The target is a tRNA methyltransferase from Bacillota, possibly a single domain of it.

Target sequence (residues cited without a prefix): MSTFIKGLIKNKLKQISVDELVNYGKEYGFTLTQTEAKQIINYLHQKPIDPFTSNGREVMFRDLARITDLETARKAQKVFYKLIKSYGVEHLFDE

Starting antibody Fv (heavy chain H: and light chain L:, each numbered sequentially): VH: QVHLVQSGAEVKEPGSSVTVSCKASGGSFTNSAFSWVRQAPGQGLEWMGGIIIYLEMVTSAQRFQGRVTFTADESTTTVYMDLSSLRSDDTAVYYCARTDLSDEEVLSVDRYRGFDSWGQGTLVTVSS VL: EIVMTQSPATLSLSSGERATLSCRASRSVDKYLAWYQQKPGQAPRLLIYDASTRATGFSARFAGSGSGTEFTLTISSLQSEDSAIYYCQQSYNGSSTTFGQGTKVEIK

Co-folded model of the target and the binder:
């Protein structure tokens, strides 16, 4: 059950478009520029990620901050946590 | 240096509600998490929950879910705890406490370095 | 829920002695362990974070160690101002962080 749902979430993270990411930002009350969104998307496509563990998230957002900047990484973090809350899947991220 | 100033002591009747405020000054309000910790007379510390400001993310300890609400007002740099359906065993000192999230190494919201600033505490007494 | 257990409940020592406080977690909290000092009538004060990193304003006499499930706070030469209750706290799961019940340190 949770392995299947985690697979769906990981695939969505790997397939999210620039336009989708910008729209999520607007929905949650902040603006991602096209450049910021492209940088986030490129990272997600090219790097192995493990969003389901605290260590994997720490590595992921720290890498984003170093590739881009702290503000962009925080925008990505806000989108990430708002999405998992809106889908009711917070329990999948307990590690 | 962050300074946290809480609202004054309150005496409440069972079944009523209380709101405790905590005004922060110094540091970055946006890049902070604020927690509420209570301490019954002669007892230890009990985490109640809190709010991560820039994420607008609220978490409540399971035993308080349904009766506690955490909010923030960025324009006044103030956080609030509302506790409802008060009973005598809610008599305690209520502390607000802050975790600094400004450091890029602290991008995991699941891991805290601890509460680096504390308010002076607010005694809430629920009469029996 | 991760249960934090401290021992001893009370530690009564003479000035200058070495105090050793123990904190045990019901399951691994890695290094995400903090220690607090609370004096009577005061708010707690952050003493140690990340198991062994001393917070600003505390003497090198305070040292934290451990990882996983077993942690120690050592006060190398106990002074009268160290009389307080000491709490450990796991922050491994920030959405359900928990405190130990405290160890009271007294100076004879």
């Amino acid at each position: 059950m949770s392995t299947f749902i985690k697979g769906l979430i990981k695939n969505k993270l790997k397939q999210i478009s620039v336009d989708e990411l910008v729209n999520y930002g607007k929905e949650y009350g902040f603006t991602l520029t096209q450049t910021e969104a492209k940088q986030i998307i490129n990272y997600l496509h090219q790097k192995p990620i493990d969003p389901f563990t605290s260590n994997g998230r720490e590595v992921m957002f720290r890498d984003l901050a170093r590739i881009t900047d702290l503000e962009t990484a925080r925008k990505a973090q806000k989108v990430f946590y708002k999405l998992i809350k809106s889908y009711g899947v917070e329990h999948l991220f307990d590690e | 240096q962050v300074h946290l100033v809480q609202s004054g002591a309150e005496v409440k009747e069972p079944g009523s509600s209380v709101t405790v405020s905590c005004k922060a000054s110094g540091g970055s309000f946006t890049n902070s998490a604020f927690s509420w910790v209570r301490q019954a007379p002669g007892q230890g510390l009990e985490w109640m929950g809190g709010i991560i400001i820039y994420l607008e993310m609220v978490t409540s300890a399971q035993r308080f879910q349904g009766r506690v609400t955490f909010t923030a007002d960025e324009s006044t740099t103030t956080v609030y705890m509302d506790l409802s359906s008060l009973r005598s065993d809610d008599t305690a000192v209520y502390y607000c406490a802050r975790t600094d999230l400004s450091d890029e190494e602290v991008l995991s919201v699941d891991r805290y370095r601890g509460f680096d600033s504390w308010g002076q505490g607010t005694l809430v007494t629920v009469s029996s | 829920e991760i249960v934090m257990t401290q021992s001893p409940a009370t530690l009564s020592l003479s000035s200058g002695e070495r105090a050793t406080l123990s904190c045990r977690a019901s399951r691994s909290v890695d290094k995400y362990l903090a220690w607090y000092q609370q004096k009577p009538g005061q708010a707690p004060r952050l003493l140690i974070y990340d198991a062994s990193t001393r917070a600003t304003g505390f003497s090198a006499r305070f040292a934290g160690s451990g990882s996983g499930t077993e942690f120690t706070l050592t006060i190398s030469s106990l002074q009268s101002e160290d009389s307080a209750i000491y709490y450990c706290q796991q922050s491994y799961n920030g959405s359900s962080t928990t405190f130990g019940q405290g160890t009271k340190v007294e100076i004879k």

All structures and effects on binding described here are computed, and none has been measured at the bench.

The first round combines H:Y54S, H:E56K and H:S102R. In CDR-H2, H:Tyr54 rests against Arg74 and hydrogen-bonds to Gln77, while H:Glu56 forms a salt bridge with Lys82. In CDR-H3, H:Ser102 only grazes Leu70 and Arg74. The set is predicted to impair binding, and the starting design remains the current lead. The variant cannot be placed reliably. Losing an aromatic ring and bringing positive charges near a basic surface could both contribute.

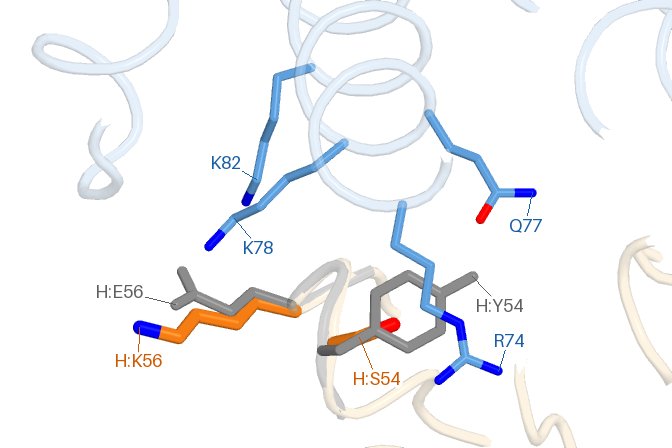
H:Y54S and H:E56K are overlaid on the earlier pose near Arg74, Gln77, Lys78 and Lys82, with old side chains gray, new ones orange and target residues blue. Here and below, any dashes link polar atoms that lie close in one sampled model; the description keeps to bonds found in a majority of the models.

Round 2 makes H:E56D, shortening the acid that pairs with Lys82. Predicted binding is about the same, so the change is not kept. H:Asp56 loses the salt bridge and just brushes Lys85, which suggests that this ion pair contributes little.

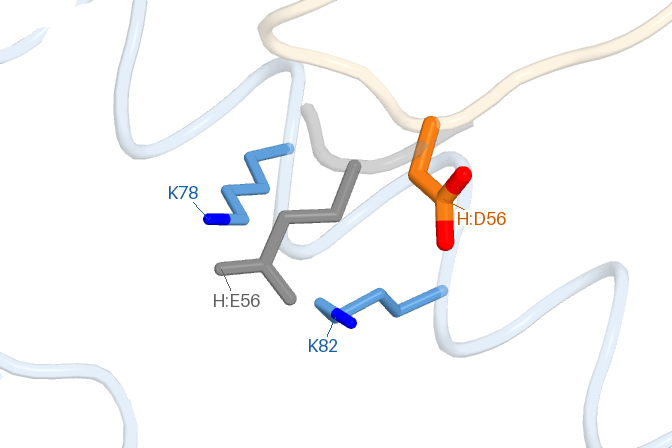
H:E56D is shown with Lys78 and Lys82.

In round 3, H:Y54H replaces the ring that contacts Arg74 and Gln77. The change is predicted to be neutral and is set aside. Histidine, also flat and polar, reproduces both interactions, probably explaining the tolerance. Elsewhere, contact with Ser54 passes from H:Arg111 to H:Asp110.

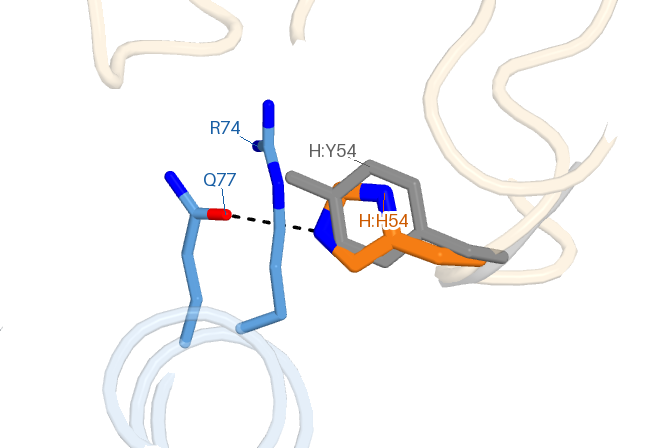
H:Y54H is shown beside Arg74 and Gln77.

Round 4 tests H:N31D in CDR-H1, where asparagine hydrogen-bonds to Arg74. Predicted binding hardly moves, and the current lead stands. H:Asp31 makes a salt bridge with Arg74, and L:Asn93 gains a hydrogen bond to the Asp94 backbone. The cost of desolvating the new charge may offset its attraction.

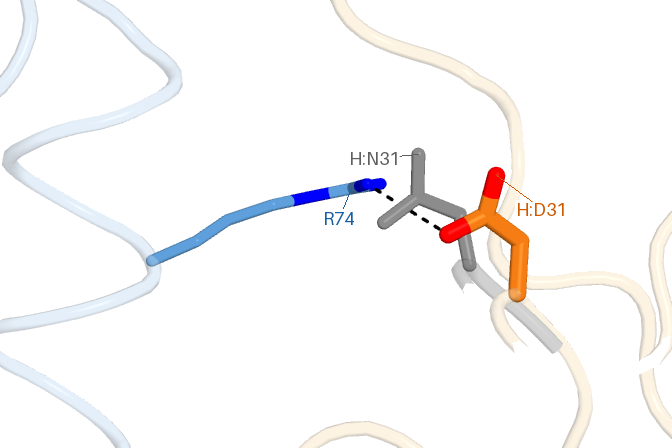
H:N31D is shown next to Arg74.

Round 5 joins H:N31G, H:L55N and H:L101S. H:Asn31 and the backbone of H:Leu101 hydrogen-bond to Arg74, and H:Leu55 lies against Lys78 and Tyr81. Together the changes are predicted to impair binding and are dropped. No dependable pose emerges. The loss of a polar partner and of nonpolar surface may each matter.

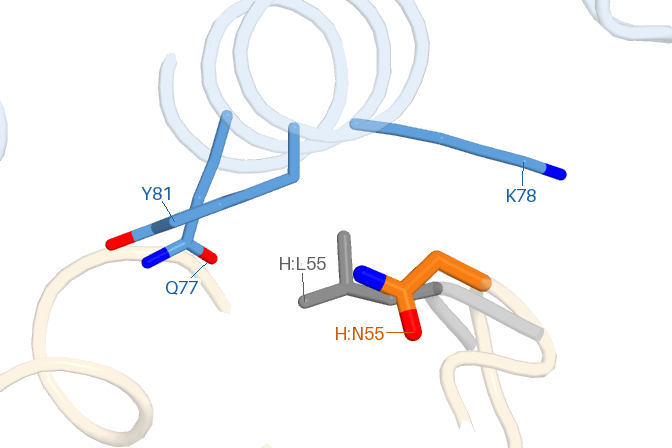
H:L55N is superimposed on the earlier pose with Gln77, Lys78 and Tyr81.

H:M57L, in round 6, alters the CDR-H2 residue resting on Tyr81. It is predicted to improve binding and gives a new current lead. Leucine keeps the same contact, perhaps at a lower entropic cost than flexible methionine.

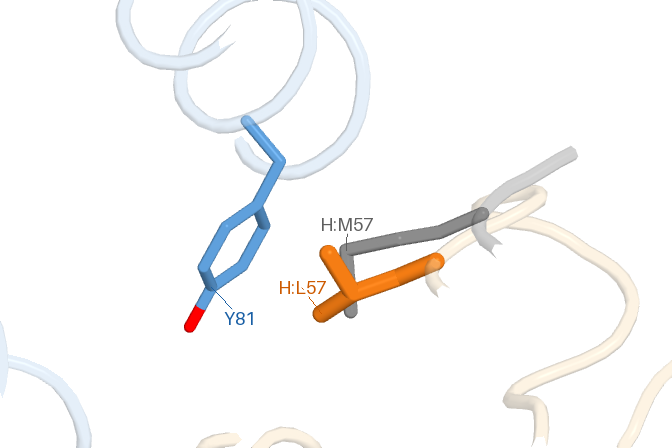
H:M57L is shown against Tyr81.

Round 7 brings together H:A33R, H:L57I and H:S108M. H:Ala33 in CDR-H1 has no stable target contact, H:Leu57 touches Tyr81, and H:Ser108 in CDR-H3 touches Glu58. No net effect on binding is predicted, and none is retained. H:Arg33 likewise finds no lasting partner, H:Ile57 stays on Tyr81, and H:Met108 skims Glu58. H:Val109 gains contact with Tyr81, while L:Asn93 loses contact with Glu95. Individual effects may be small or may cancel.

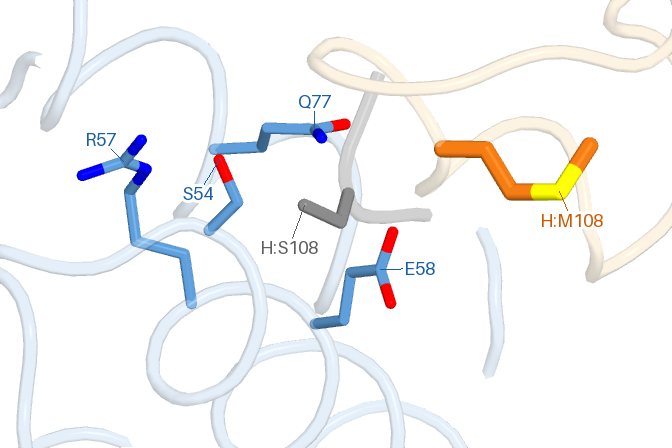
H:S108M is shown with Ser54, Arg57, Glu58 and Gln77.

Round 8 makes H:L55Y, where leucine lies against Gln77, Lys78 and Tyr81. Binding is predicted to be impaired, so the current lead is unchanged. Tyrosine keeps these contacts and hydrogen-bonds to Gln77, while H:Leu107 gains Ala73 and H:Val109 gains Tyr81. However, the hydrogen bonds from H:Tyr54 to Gln77 and from the H:Leu101 backbone to Arg74 disappear, as does the L:Asn93 contact with Glu95. In this setting, accommodating the ring may cost more than it returns.

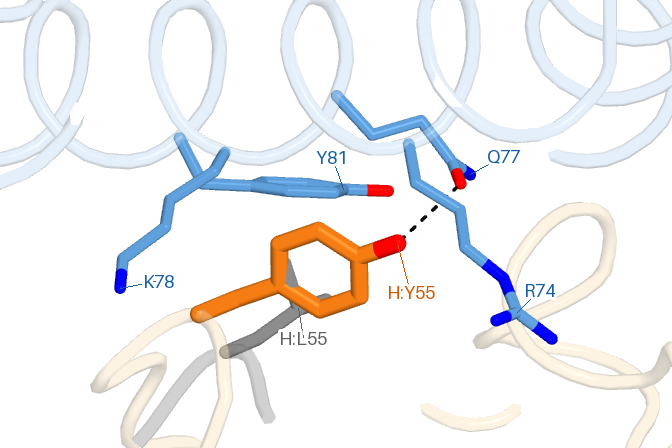
H:L55Y is shown among Arg74, Gln77, Lys78 and Tyr81.

Round 9 combines H:L55Y with H:A33R and L:S95N. H:Leu55 contacts Gln77, Lys78 and Tyr81, H:Ala33 has no steady partner, and L:Ser95 in CDR-L3 grazes Asp94. This combination is predicted to improve binding, and all three changes enter the current lead. H:Tyr55 bonds to Gln77 and lies along Lys78 but leaves Tyr81. The same two hydrogen bonds vanish as in round 8, but H:Tyr54 now makes a backbone hydrogen bond with Lys78, H:Ser108 trades its Glu58 contact for a bond to Arg62, and H:Leu107 again reaches Ala73. Neither H:Arg33 nor L:Asn95 holds the target steadily, so one or both may act indirectly, perhaps through loop shape.

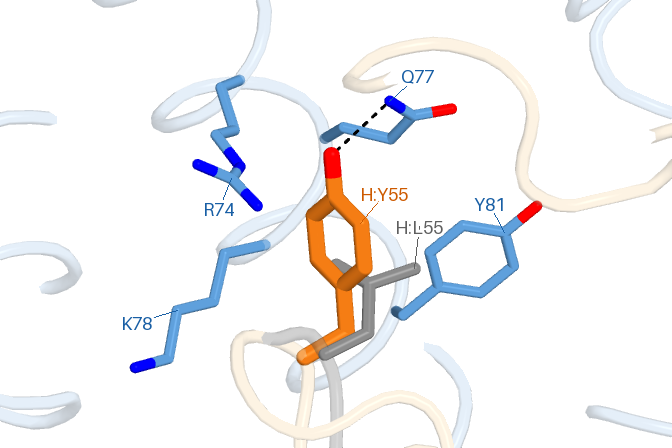
H:L55Y in this combination is shown with Arg74, Gln77, Lys78 and Tyr81.

In round 10, H:R111Y replaces a CDR-H3 arginine that touches Asn55 and forms a salt bridge with Glu58. It is predicted to impair binding severely and is discarded. The variant has no trustworthy pose, plausibly because neutral tyrosine cannot supply the charge that pairs with Glu58.

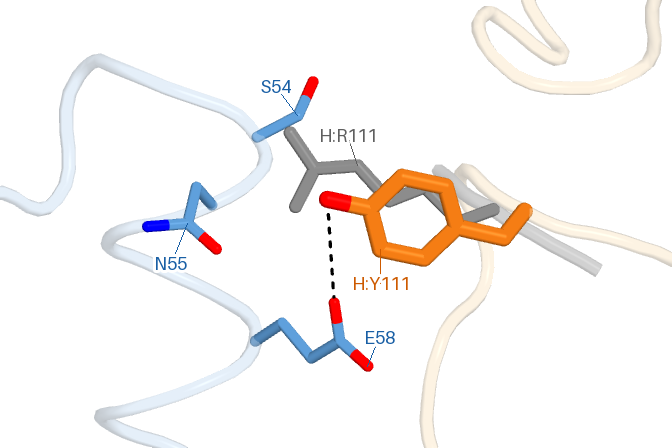
H:R111Y is shown near Ser54, Asn55 and Glu58.

Round 11 applies H:Y54I, H:S108G and H:D110G. H:Tyr54 lies against Arg74 and Lys78, H:Ser108 bonds to Arg62, and H:Asp110 touches Ser54 and forms a salt bridge with Arg57. The prediction is for greatly impaired binding, and the current lead is kept. The binder's position is unresolved. The missing ring, the missing acid and a glycine-loosened CDR-H3 are all possible causes.

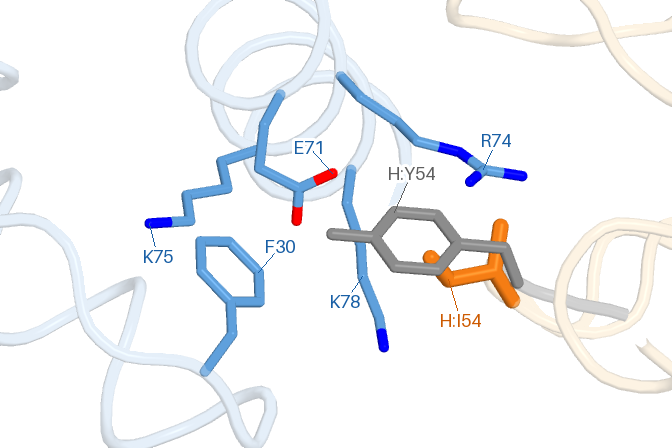
H:Y54I is laid over the earlier pose with Phe30, Glu71, Arg74, Lys75 and Lys78.

Round 12 returns to H:N31D, with asparagine still hydrogen-bonded to Arg74. Binding is again predicted to be essentially unaltered, and asparagine stays. Aspartate forms the same salt bridge as before, suggesting that either polar partner serves.

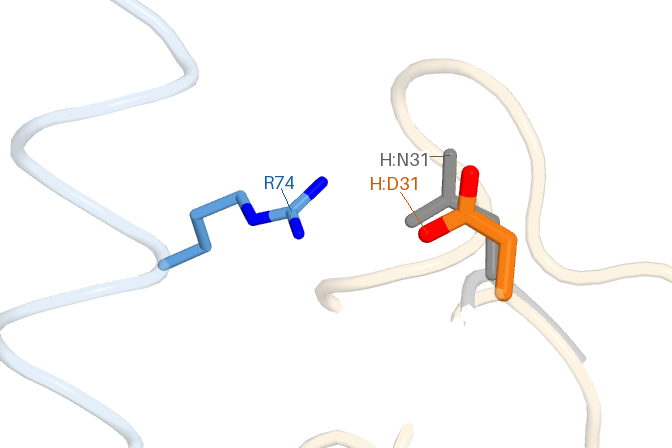
H:N31D in this later background is shown with Arg74.

Round 13 tries H:S108M alone, replacing the serine bonded to Arg62. The change is predicted to improve binding and is carried forward. H:Met108 has no persistent target contact, but neighbouring H:Leu107 leaves Arg62 and gains a backbone hydrogen bond with Gln77. The benefit may come from repositioning the loop, and could depend on context, since the round 7 set containing this change was neutral.

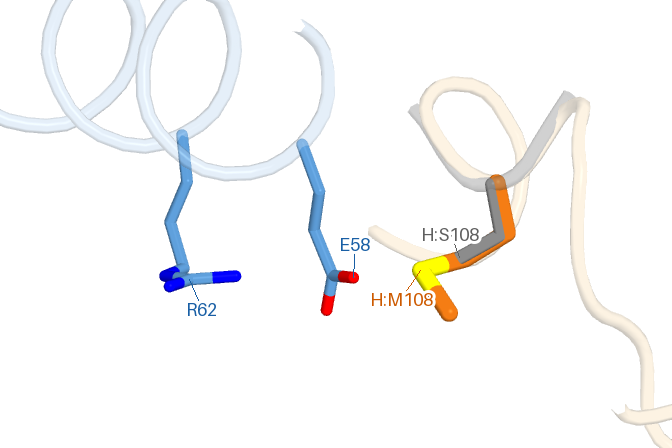
H:S108M is shown with Glu58 and Arg62.

Round 14 groups H:Y55W, H:L57R and H:V109I. H:Tyr55 engages Gln77 and Lys78, while H:Leu57 and H:Val109 rest on Tyr81. The trio is predicted to impair binding sharply and is not adopted. No convincing pose results. Extra bulk could crowd this helix, and arginine adds positive charge near its lysines.

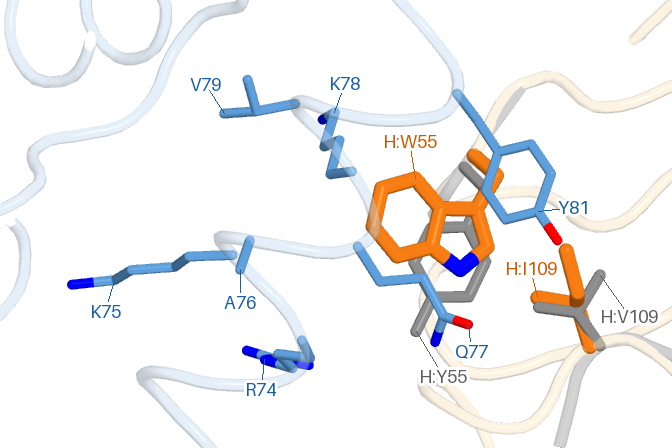
H:Y55W and H:V109I are overlaid on the earlier pose with Arg74, Lys75, Ala76, Gln77, Lys78, Val79 and Tyr81.

Round 15 makes H:E56D, H:D110G and L:D30K. H:Glu56 pairs with Lys82 and H:Asp110 with Arg57, whereas L:Asp30 in CDR-L1 has no regular contact. Binding is predicted to be heavily impaired, leaving the current lead in place. The complex cannot be modelled with confidence. H:E56D was tolerated earlier and H:D110G also appears in round 11, so loss of the Arg57 salt bridge is a suspect, though it is never tested alone.

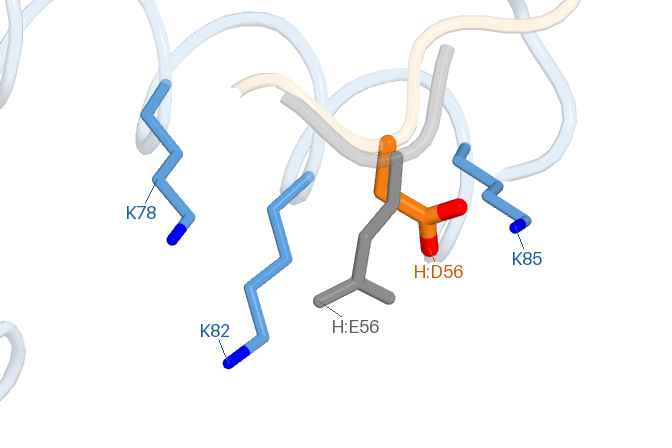
H:E56D is shown with Lys78, Lys82 and Lys85.

In round 16, H:N31S shortens the side chain that hydrogen-bonds to Arg74. This is predicted to impair binding markedly, and asparagine is retained. H:Ser31 makes no sustained contact, and H:Val106 also loses Arg74. Serine is probably too short to hold the arginine where asparagine or aspartate can.

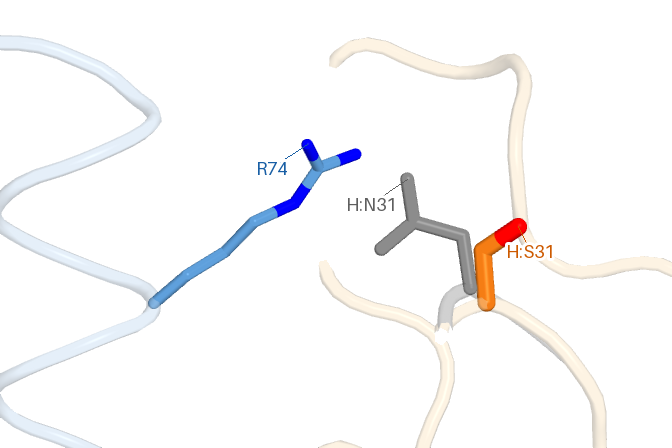
H:N31S is shown beside Arg74.

The best design is that of round 13, carrying H:A33R, H:L55Y, H:M57L, H:S108M and L:S95N. It is predicted to bind far better than the starting design, with moderate confidence in the modelled interface.

Final sequence: VH: QVHLVQSGAEVKEPGSSVTVSCKASGGSFTNSRFSWVRQAPGQGLEWMGGIIIYYELVTSAQRFQGRVTFTADESTTTVYMDLSSLRSDDTAVYYCARTDLSDEEVLMVDRYRGFDSWGQGTLVTVSS VL: EIVMTQSPATLSLSSGERATLSCRASRSVDKYLAWYQQKPGQAPRLLIYDASTRATGFSARFAGSGSGTEFTLTISSLQSEDSAIYYCQQSYNGNSTTFGQGTKVEIK

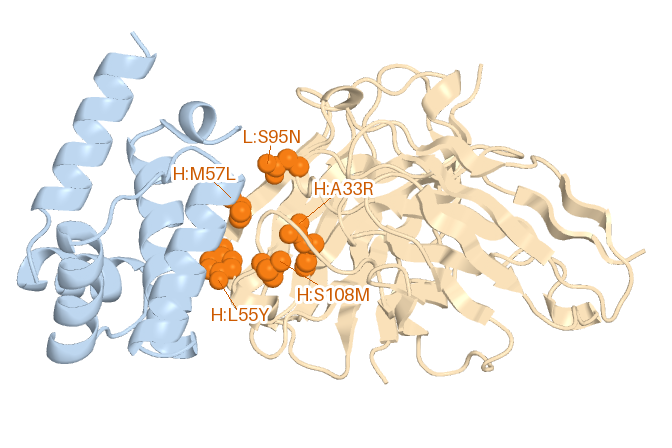
The final complex is shown with the target pale blue, the binder pale orange and side chains that differ from the start as orange spheres.

For this helical site, the predictions favor asparagine or aspartate at H:31 to engage Arg74, and arginine at H:111 opposite Glu58. Less directly, they support an acid at H:110 facing Arg57. Tyrosine or histidine suits H:54 against Arg74, and either acid is tolerated at H:56 near Lys82. Leucine is preferred to methionine at H:57 on Tyr81, while H:Val106, H:Leu107 and H:Val109 supply nonpolar contacts along the same helix. Tyrosine at H:55, bonded to Gln77, is favored only alongside H:A33R and L:S95N, and methionine at H:108 helps in that background. The clearest changes to avoid are serine at H:31 and tyrosine at H:111. Combinations that put glycines into CDR-H3, or positive charge at H:56 or H:57, are also disfavored.